Interviewer: The target is the T6SS immunity protein Tdi1 C-terminal domain-containing protein.

Target sequence: MTLDDLTVAFSHIDRNSLLSDWDWLLQGAFLPILISASGDAFVQHVNNGQVWWLDTGGGELIQVSDSVDEFKVKLSNKEFVAEKFAVQMIGDLIQSGKSLSHGQIYSLSKPWLLGGEYEISNIEPTDLEVHFSLLGQIAFQVAVAKS

Starting binder: SERERRLMQNIEQILLDALAHYQNARAAAENDDPESREGKAEIKLQKGEIGLVQLYLRVLWDLLEALN

Predicted complex (target, then binder):
Amino acid sequence: MTLDDLTVAFSHIDRNSLLSDWDWLLQGAFLPILISASGDAFVQHVNNGQVWWLDTGGGELIQVSDSVDEFKVKLSNKEFVAEKFAVQMIGDLIQSGKSLSHGQIYSLSKPWLLGGEYEISNIEPTDLEVHFSLLGQIAFQVAVAKS
Amino acid sequence: SERERRLMQNIEQILLDALAHYQNARAAAENDDPESREGKAEIKLQKGEIGLVQLYLRVLWDLLEALN
């Protein structure tokens, strides 16, 4: 399993709009720098350069490094990669015969926020933009209901 | 609970709005140039989007039924 199996190319998509349905959380302060095959984004703060993890499953934004250079060092850490890129889950999905076409990401058929589980029977290749758009809107409603 | 029901109903409305949007986009693509390479790619994309929204709606309706 390679880095190409753990990430999704998004250069064909406008970086400024890909995460627009997450603006309630990102507040216009971040741009995506890496998209995991497991459906998360790593985003860089436009002013201070910090790198944050957008956890689309849980609807949270968590800092992971002070800079892109530090983030690149963390990508060499096997424990960080195994956790943040869900290496075991991606391996199980590939072994089960699933694969991503261009612009696809592995997404839960029943979202975590709606009671779904991280099981390969509940995970299917899904359009990248639809994944981020629908989950951003759902996560917003969940966040509002909690406040 | 009432809060949970309201949350699910809000999400339902989001999904119904998205469904209508993707269905309209598919209809527009079918009326434009459905046999070109670009038209075929757009129609395929819209079918995938509609399918995911319908799946999420099924999940949501099951959750709403469980709240009754």
């Amino acid at each position: 399993m390679t880095l190409d199996d753990l990430t999704v190319a998004f250069s064909h998509i406008d970086r400024n709009s890909l995460l627009s349905d997450w603006d309630w959380l990102l507040q216009g302060a971040f741009l995506p720098i890496l998209i995991s095959a497991s459906g998360d984004a790593f985003v860089q703060h436009v002013n201070n350069g910090q790198v944050w993890w957008l956890d689309t499953g849980g609807g949270e934004l968590i800092q992971v490094s002070d800079s892109v250079d530090e983030f690149k060092v963390k990508l060499s850490n096997k424990e960080f990669v195994a956790e943040k890129f869900a290496v075991q889950m991606i391996g199980d999905l590939i072994q089960s015969g699933k694969s991503l076409s261009h612009g696809q990401i592995y997404s839960l058929s029943k979202p975590w926020l709606l009671g779904g589980e991280y099981e390969i029977s509940n995970i299917e290749p899904t359009d990248l933009e639809v994944h981020f758009s629908l989950l951003g809107q759902i996560a917003f409603q969940v966040a509002v209901a909690k406040s | 609970s009432e809060r949970e029901r309201r949350l699910m109903q809000n999400i339902e409305q989001i999904l119904l709005d998205a469904l209508a949007h993707y269905q309209n986009a598919r209809a527009a693509a079918e009326n434009d140039d459905p046999e070109s390479r670009e038209g075929k790619a757009e129609i395929k994309l819209q079918k995938g989007e509609i399918g995911l929204v319908q799946l999420y709606l099924r999940v949501l309706w099951d959750l709403l039924e469980a709240l009754n």

Designer: All structures and binding outcomes here are predicted from modelled complexes, not measured.

Interviewer: What does the binder mutation N10D do to target engagement?

Designer: Engagement is predicted to weaken. N10, on the binder's first helix, hydrogen-bonds to target Q141, and the variant has no reliable modelled placement. Aspartate has a similar shape, but it adds a negative charge and cannot donate a side-chain hydrogen bond, either of which may matter. The starting design remains the template, meaning the best so far.

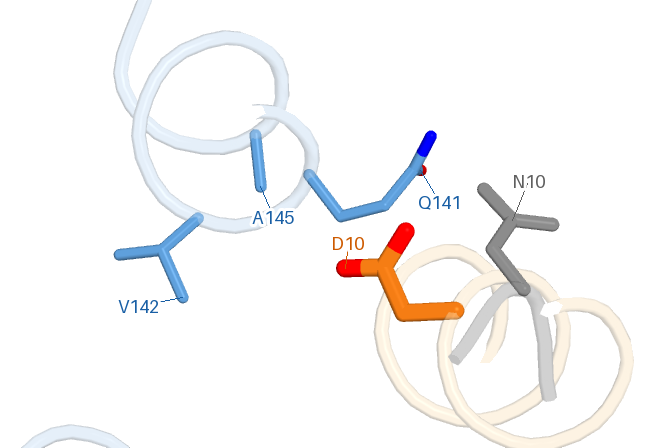
N10D overlaid on the template's pose near target Q141, V142 and A145, with the old side chain gray, the new one orange and target residues blue. These views use one predicted model apiece and draw its polar contacts as dashes; the text counts only contacts that most of the models share.

Interviewer: Is the binder worse than the template after N10H?

Designer: Yes, it is predicted to bind worse. Histidine can donate a hydrogen bond, but its ring may not meet target Q141 with asparagine's geometry. The complex is too uncertain to confirm that.

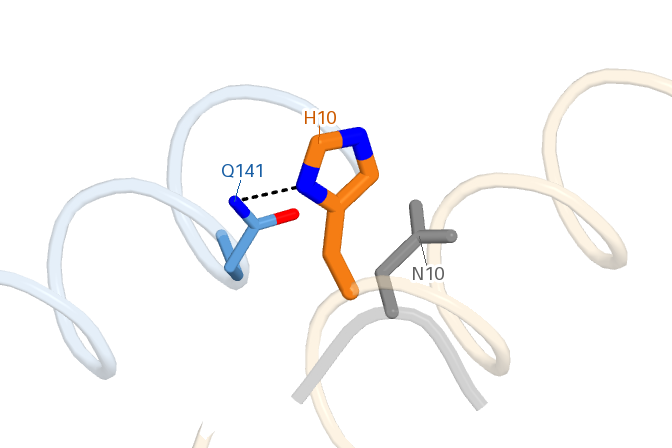
N10H beside target Q141.

Interviewer: True or false: with I11A/A18L, the binder no longer binds as well as the template.

Designer: True, predicted binding falls. On the first helix, binder I11 rests against target I138 and Q141, while binder A18 just grazes target L134. The pair removes hydrophobic bulk at one spot and adds it at another. No dependable arrangement emerges, and this step alone cannot divide the blame.

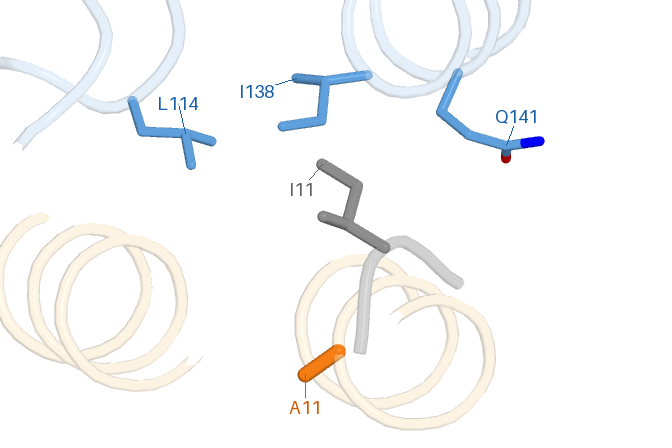
I11A overlaid on the template's pose, with target L114, I138 and Q141.

Interviewer: Before I put N10Y on the order sheet, does it hurt binding?

Designer: Yes, binding is expected to suffer, and tyrosine's contacts are unresolved. Aspartate, histidine and tyrosine all fall short, which suggests that a small, neutral amide suits the hydrogen bond to target Q141.

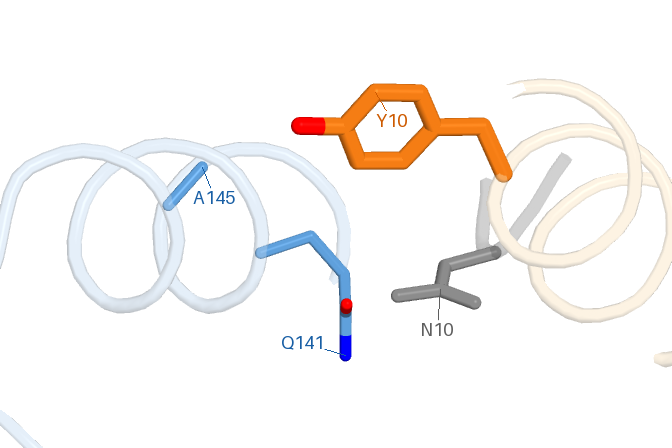
N10Y superimposed on the template's pose, near target Q141 and A145.

Interviewer: What consequence do you predict for L52Y?

Designer: Probably weaker engagement. L52, on the binder's second helix, nestles against target T126, V130 and L134. Tyrosine's larger ring and polar hydroxyl may fit this mostly hydrophobic patch poorly, though the variant cannot be placed with confidence.

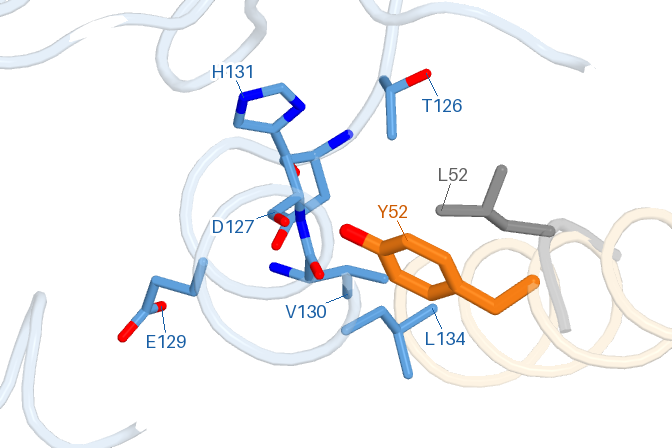
L52Y overlaid on the template's pose, with target residues including T126, V130 and L134.

Interviewer: Does A18L alone make a worse binder?

Designer: Yes, the prediction is worse, even with binder I11 intact. Alanine only brushes target L134, so leucine might seem able to fill a gap, but no convincing complex results. A light contact need not mean that more bulk is welcome.

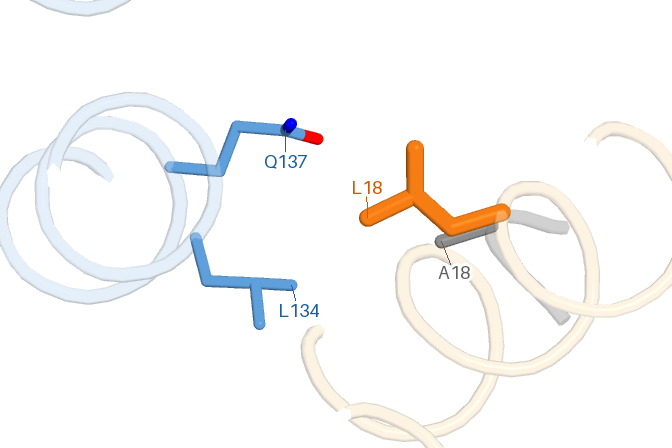
A18L near target L134 and Q137.

Interviewer: True or false: I14T binds less well than the template.

Designer: True, according to the prediction. I14, on the binder's first helix, lies against target Q137 and Q141. Glutamine has a polar tip, but its carbon stem offers a packing surface. The smaller, more polar threonine may cover that less well, although its own contacts are uncertain.

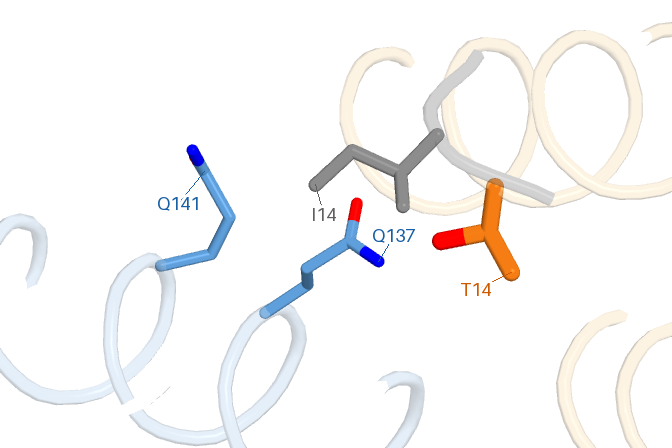
I14T laid onto the template's pose, beside target Q137 and Q141.

Interviewer: If I order M8R, am I hurting binding?

Designer: Yes, computed binding drops. M8, on the binder's first helix, makes a hydrophobic contact with target L114. Arginine's position is unclear, but its charge would find no partner in that leucine, which may explain the loss.

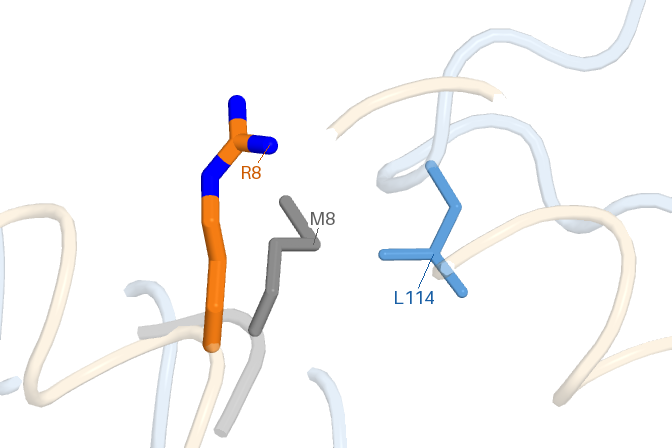
M8R beside target L114.

Interviewer: Predict how Y22W affects engagement.

Designer: It probably weakens. Y22, on the binder's first helix, only skims target V130, and the tryptophan variant has no trustworthy placement. So faint a contact does not explain the result.

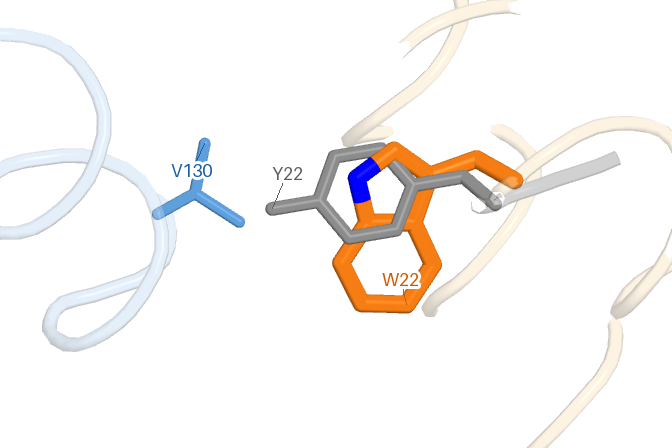
Y22W near target V130.

Interviewer: Is the binder worse after Y56R?

Designer: Yes, it is predicted to be worse. Y56, on the binder's second helix, sits against target P111, L134 and I138. This nonpolar patch plausibly prefers an aromatic ring to a flexible, charged chain, though the model leaves arginine's contacts unsettled.

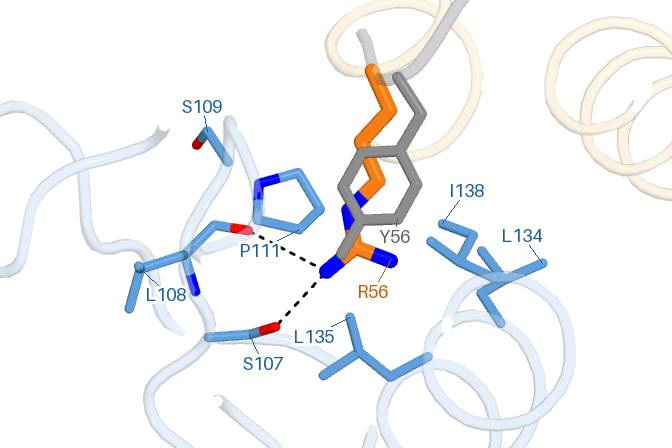
Y56R among target residues including P111, L134 and I138.

Interviewer: True or false: L7M leaves the binder less able to bind.

Designer: False, it is predicted to bind far better. On the binder's first helix, methionine touches target Q141, V142 and A145, just as leucine does. Its unbranched, flexible chain may fit them more comfortably. Elsewhere, binder M8, L52 and V53 lose their packing against target L114, V130 and L134, respectively, so the contacts alone don't explain so large a gain. The L7M variant becomes the template.

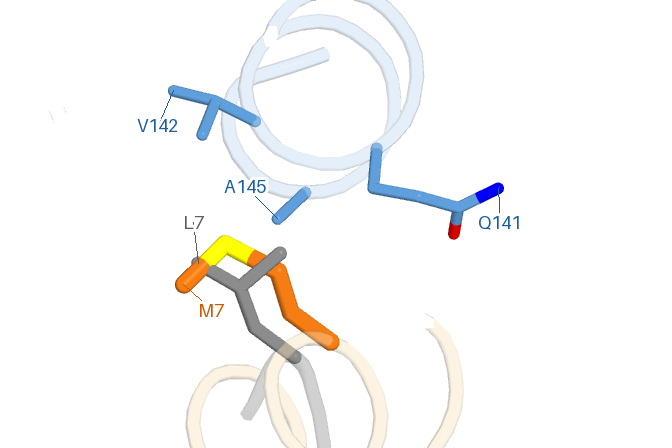
L7M against target Q141, V142 and A145.

Interviewer: Before I order I14Q/Y22I, does that pair hurt?

Designer: Yes, predicted binding suffers badly. The pair replaces the binder's isoleucine against target Q137 and Q141 with a polar residue and removes the ring near target V130. No reliable complex remains. The loss is consistent with I14T, but neither mutation is isolated here.

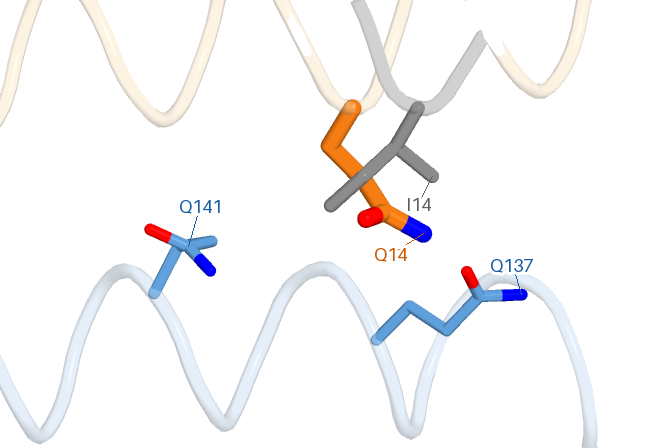
I14Q overlaid on the template's pose, with target Q137 and Q141.

Interviewer: What should I expect from I11F/Y56V?

Designer: Expect much weaker engagement. In the template, binder I11 meets target I138 and Q141, while binder Y56 covers target S109, P111, L134 and I138. Phenylalanine might crowd the first site and valine underfill the second, but the variant's placement is uncertain and either could be responsible.

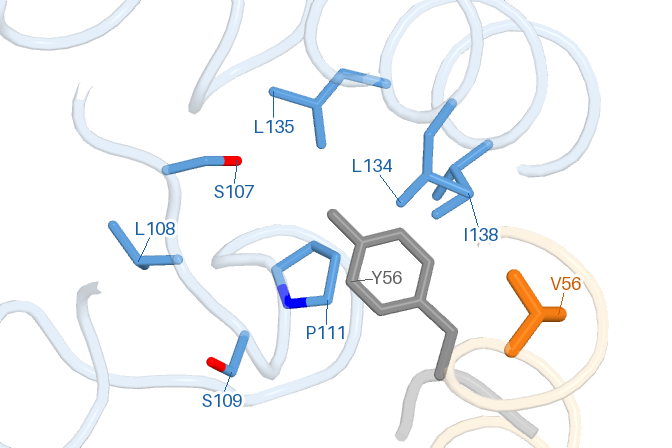
Y56V with target residues including S109, P111, L134 and I138.

Interviewer: Does L55R make the binder worse than the template?

Designer: No, it is predicted to bind better. At this position on the binder's second helix, leucine and arginine both just graze target S109. A polar side chain may suit the edge of the interface, but the contacts show no clear cause. L55R joins L7M in the template.

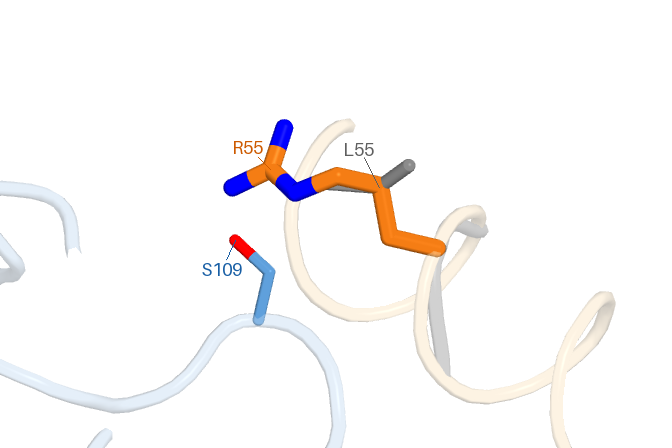
L55R beside target S109.

Interviewer: True or false: with E49R, binding falls short of the template's.

Designer: False, predicted binding is far better. E49, on the binder's second helix, touches target V130 but puts a negative charge near target D127, which is also negative. Arginine lies against both and forms salt bridges with target D127 and E129. Turning repulsion into attraction is the likely reason for the gain.

Other contacts shift too. Binder L15 gains packing with target L134, and binder L52 with target T126 and V130, while binder L45 and Y56 lose theirs with target D127 and S109, respectively. E49R is carried forward.

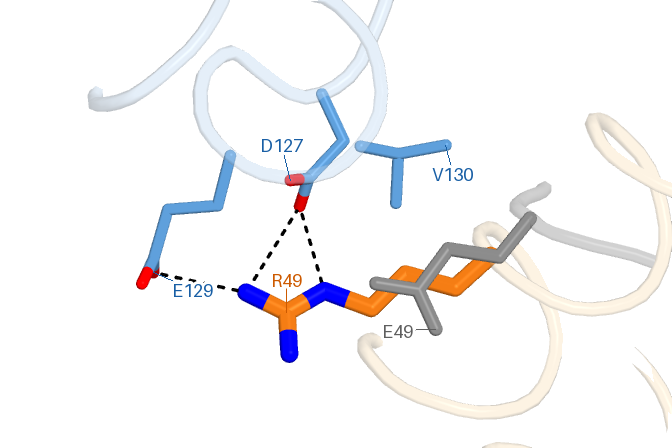
E49R with target D127, E129 and V130.

Interviewer: Would putting I14Q/R55L on the order sheet cost any binding?

Designer: Yes, a great deal in the prediction, and the binder has no well-defined placement. The pair changes binder I14, which lies along target Q137 and Q141, and binder R55, which now rests on target S109. It undoes a favorable mutation while again making position 14 polar, so both may contribute.

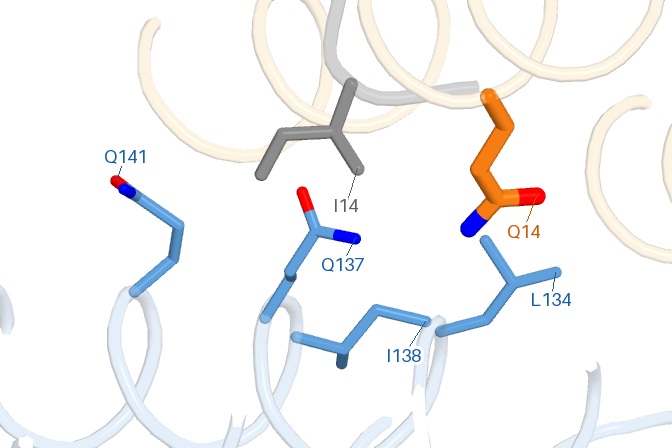
I14Q superimposed on the template's pose, near target L134, Q137, I138 and Q141.

Interviewer: Predict the effect of A18L on the current template.

Designer: Probably far weaker engagement. This time leucine does settle against target L134, which alanine hardly reaches. However, binder Y56 loses its contact with target I138 and gains one with target S109. The added bulk may shift how the helices sit, which would fit leucine losing on both templates. Alanine stays.

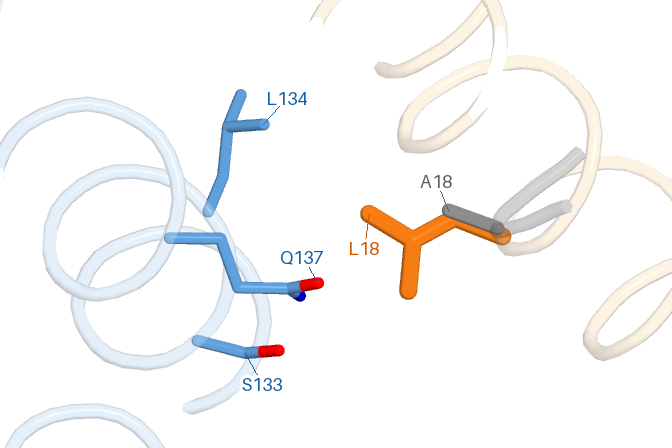
A18L with target S133, L134 and Q137.

Interviewer: Is the binder worse after M8L/L60V?

Designer: No, it is predicted to bind better. Binder M8 lies against target L114 in this template, whereas L8 only brushes it. On the binder's second helix, L60 has no consistent target contact, and V60 lightly touches that same leucine.

Meanwhile, binder R55 gains a hydrogen bond to target S109, and binder L45 regains target D127. Binder L52 trades target T126 for L134, which binder L15 releases. A subtle reseating may explain the gain, but neither mutation can take the credit alone. Both enter the template.

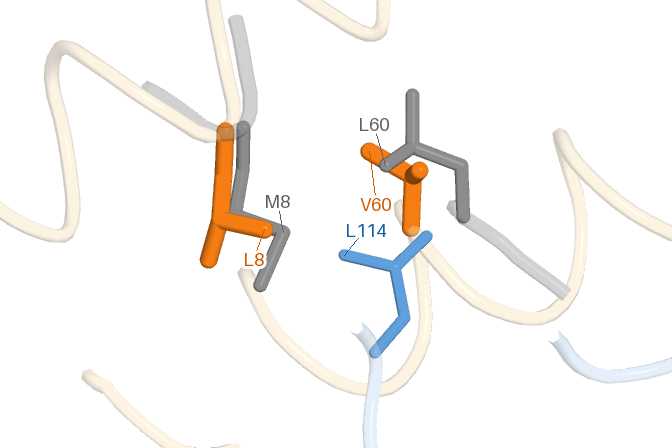
M8L/L60V around target L114.

Interviewer: True or false: R3Y no longer binds as well as the template.

Designer: False, predicted binding is about the same. R3, early in the binder's first helix, touches target A145 and hydrogen-bonds to the backbone of target A145 and S147. Tyrosine makes no lasting contact, so these interactions at the end of the target chain may contribute little. The template keeps R3.

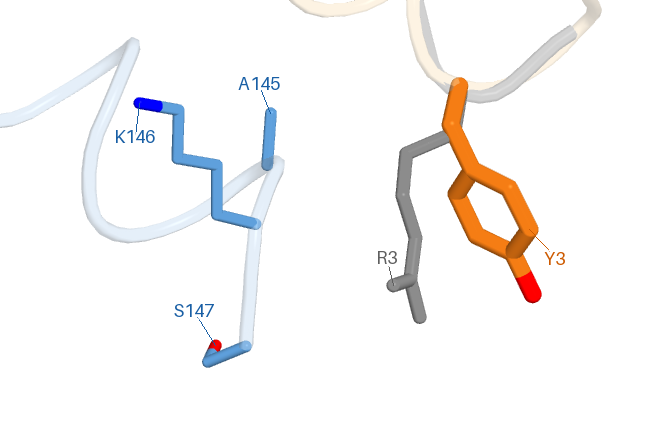
R3Y near target A145, K146 and S147.

Interviewer: Which design is best overall?

Designer: The one carrying L7M/M8L/E49R/L55R/L60V. It is predicted to bind far better than the start, with a confidently modelled interface.

Final binder: SERERRMLQNIEQILLDALAHYQNARAAAENDDPESREGKAEIKLQKGRIGLVQRYLRVVWDLLEALN

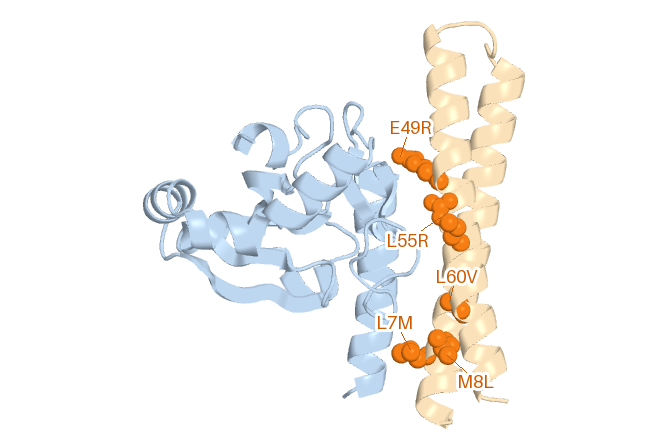
The whole final complex, with the target pale blue, the binder pale orange and the side chains that differ from the start as orange spheres.

Interviewer: What does this target want from a binder?

Designer: The predictions favor hydrophobic packing along the target helix from V130 to A145, with matched polar partners nearby. On the binder's first helix, that means flexible M7 against target Q141, V142 and A145, the small amide of N10 bonding to target Q141, and isoleucines at 11 and 14 covering target Q137, I138 and Q141.

On the second helix, they favor positive R49 facing target D127 and E129, aliphatic L52 on target V130 and L134, and aromatic Y56 in the patch around target P111, L134 and I138. Binder R55 supplies a polar partner for target S109, and binder V59 and L63 cover target L114. Binder L8 and V60 are favored as a pair, while position 3 tolerates tyrosine.

The predictions argue against glutamate at binder position 49, arginine at 8 or 56, polar replacements at 14, and aspartate or the tested rings at 10. They also disfavor the extra bulk tried at 18, 22 and 52, even where, as at 18, it creates a new contact.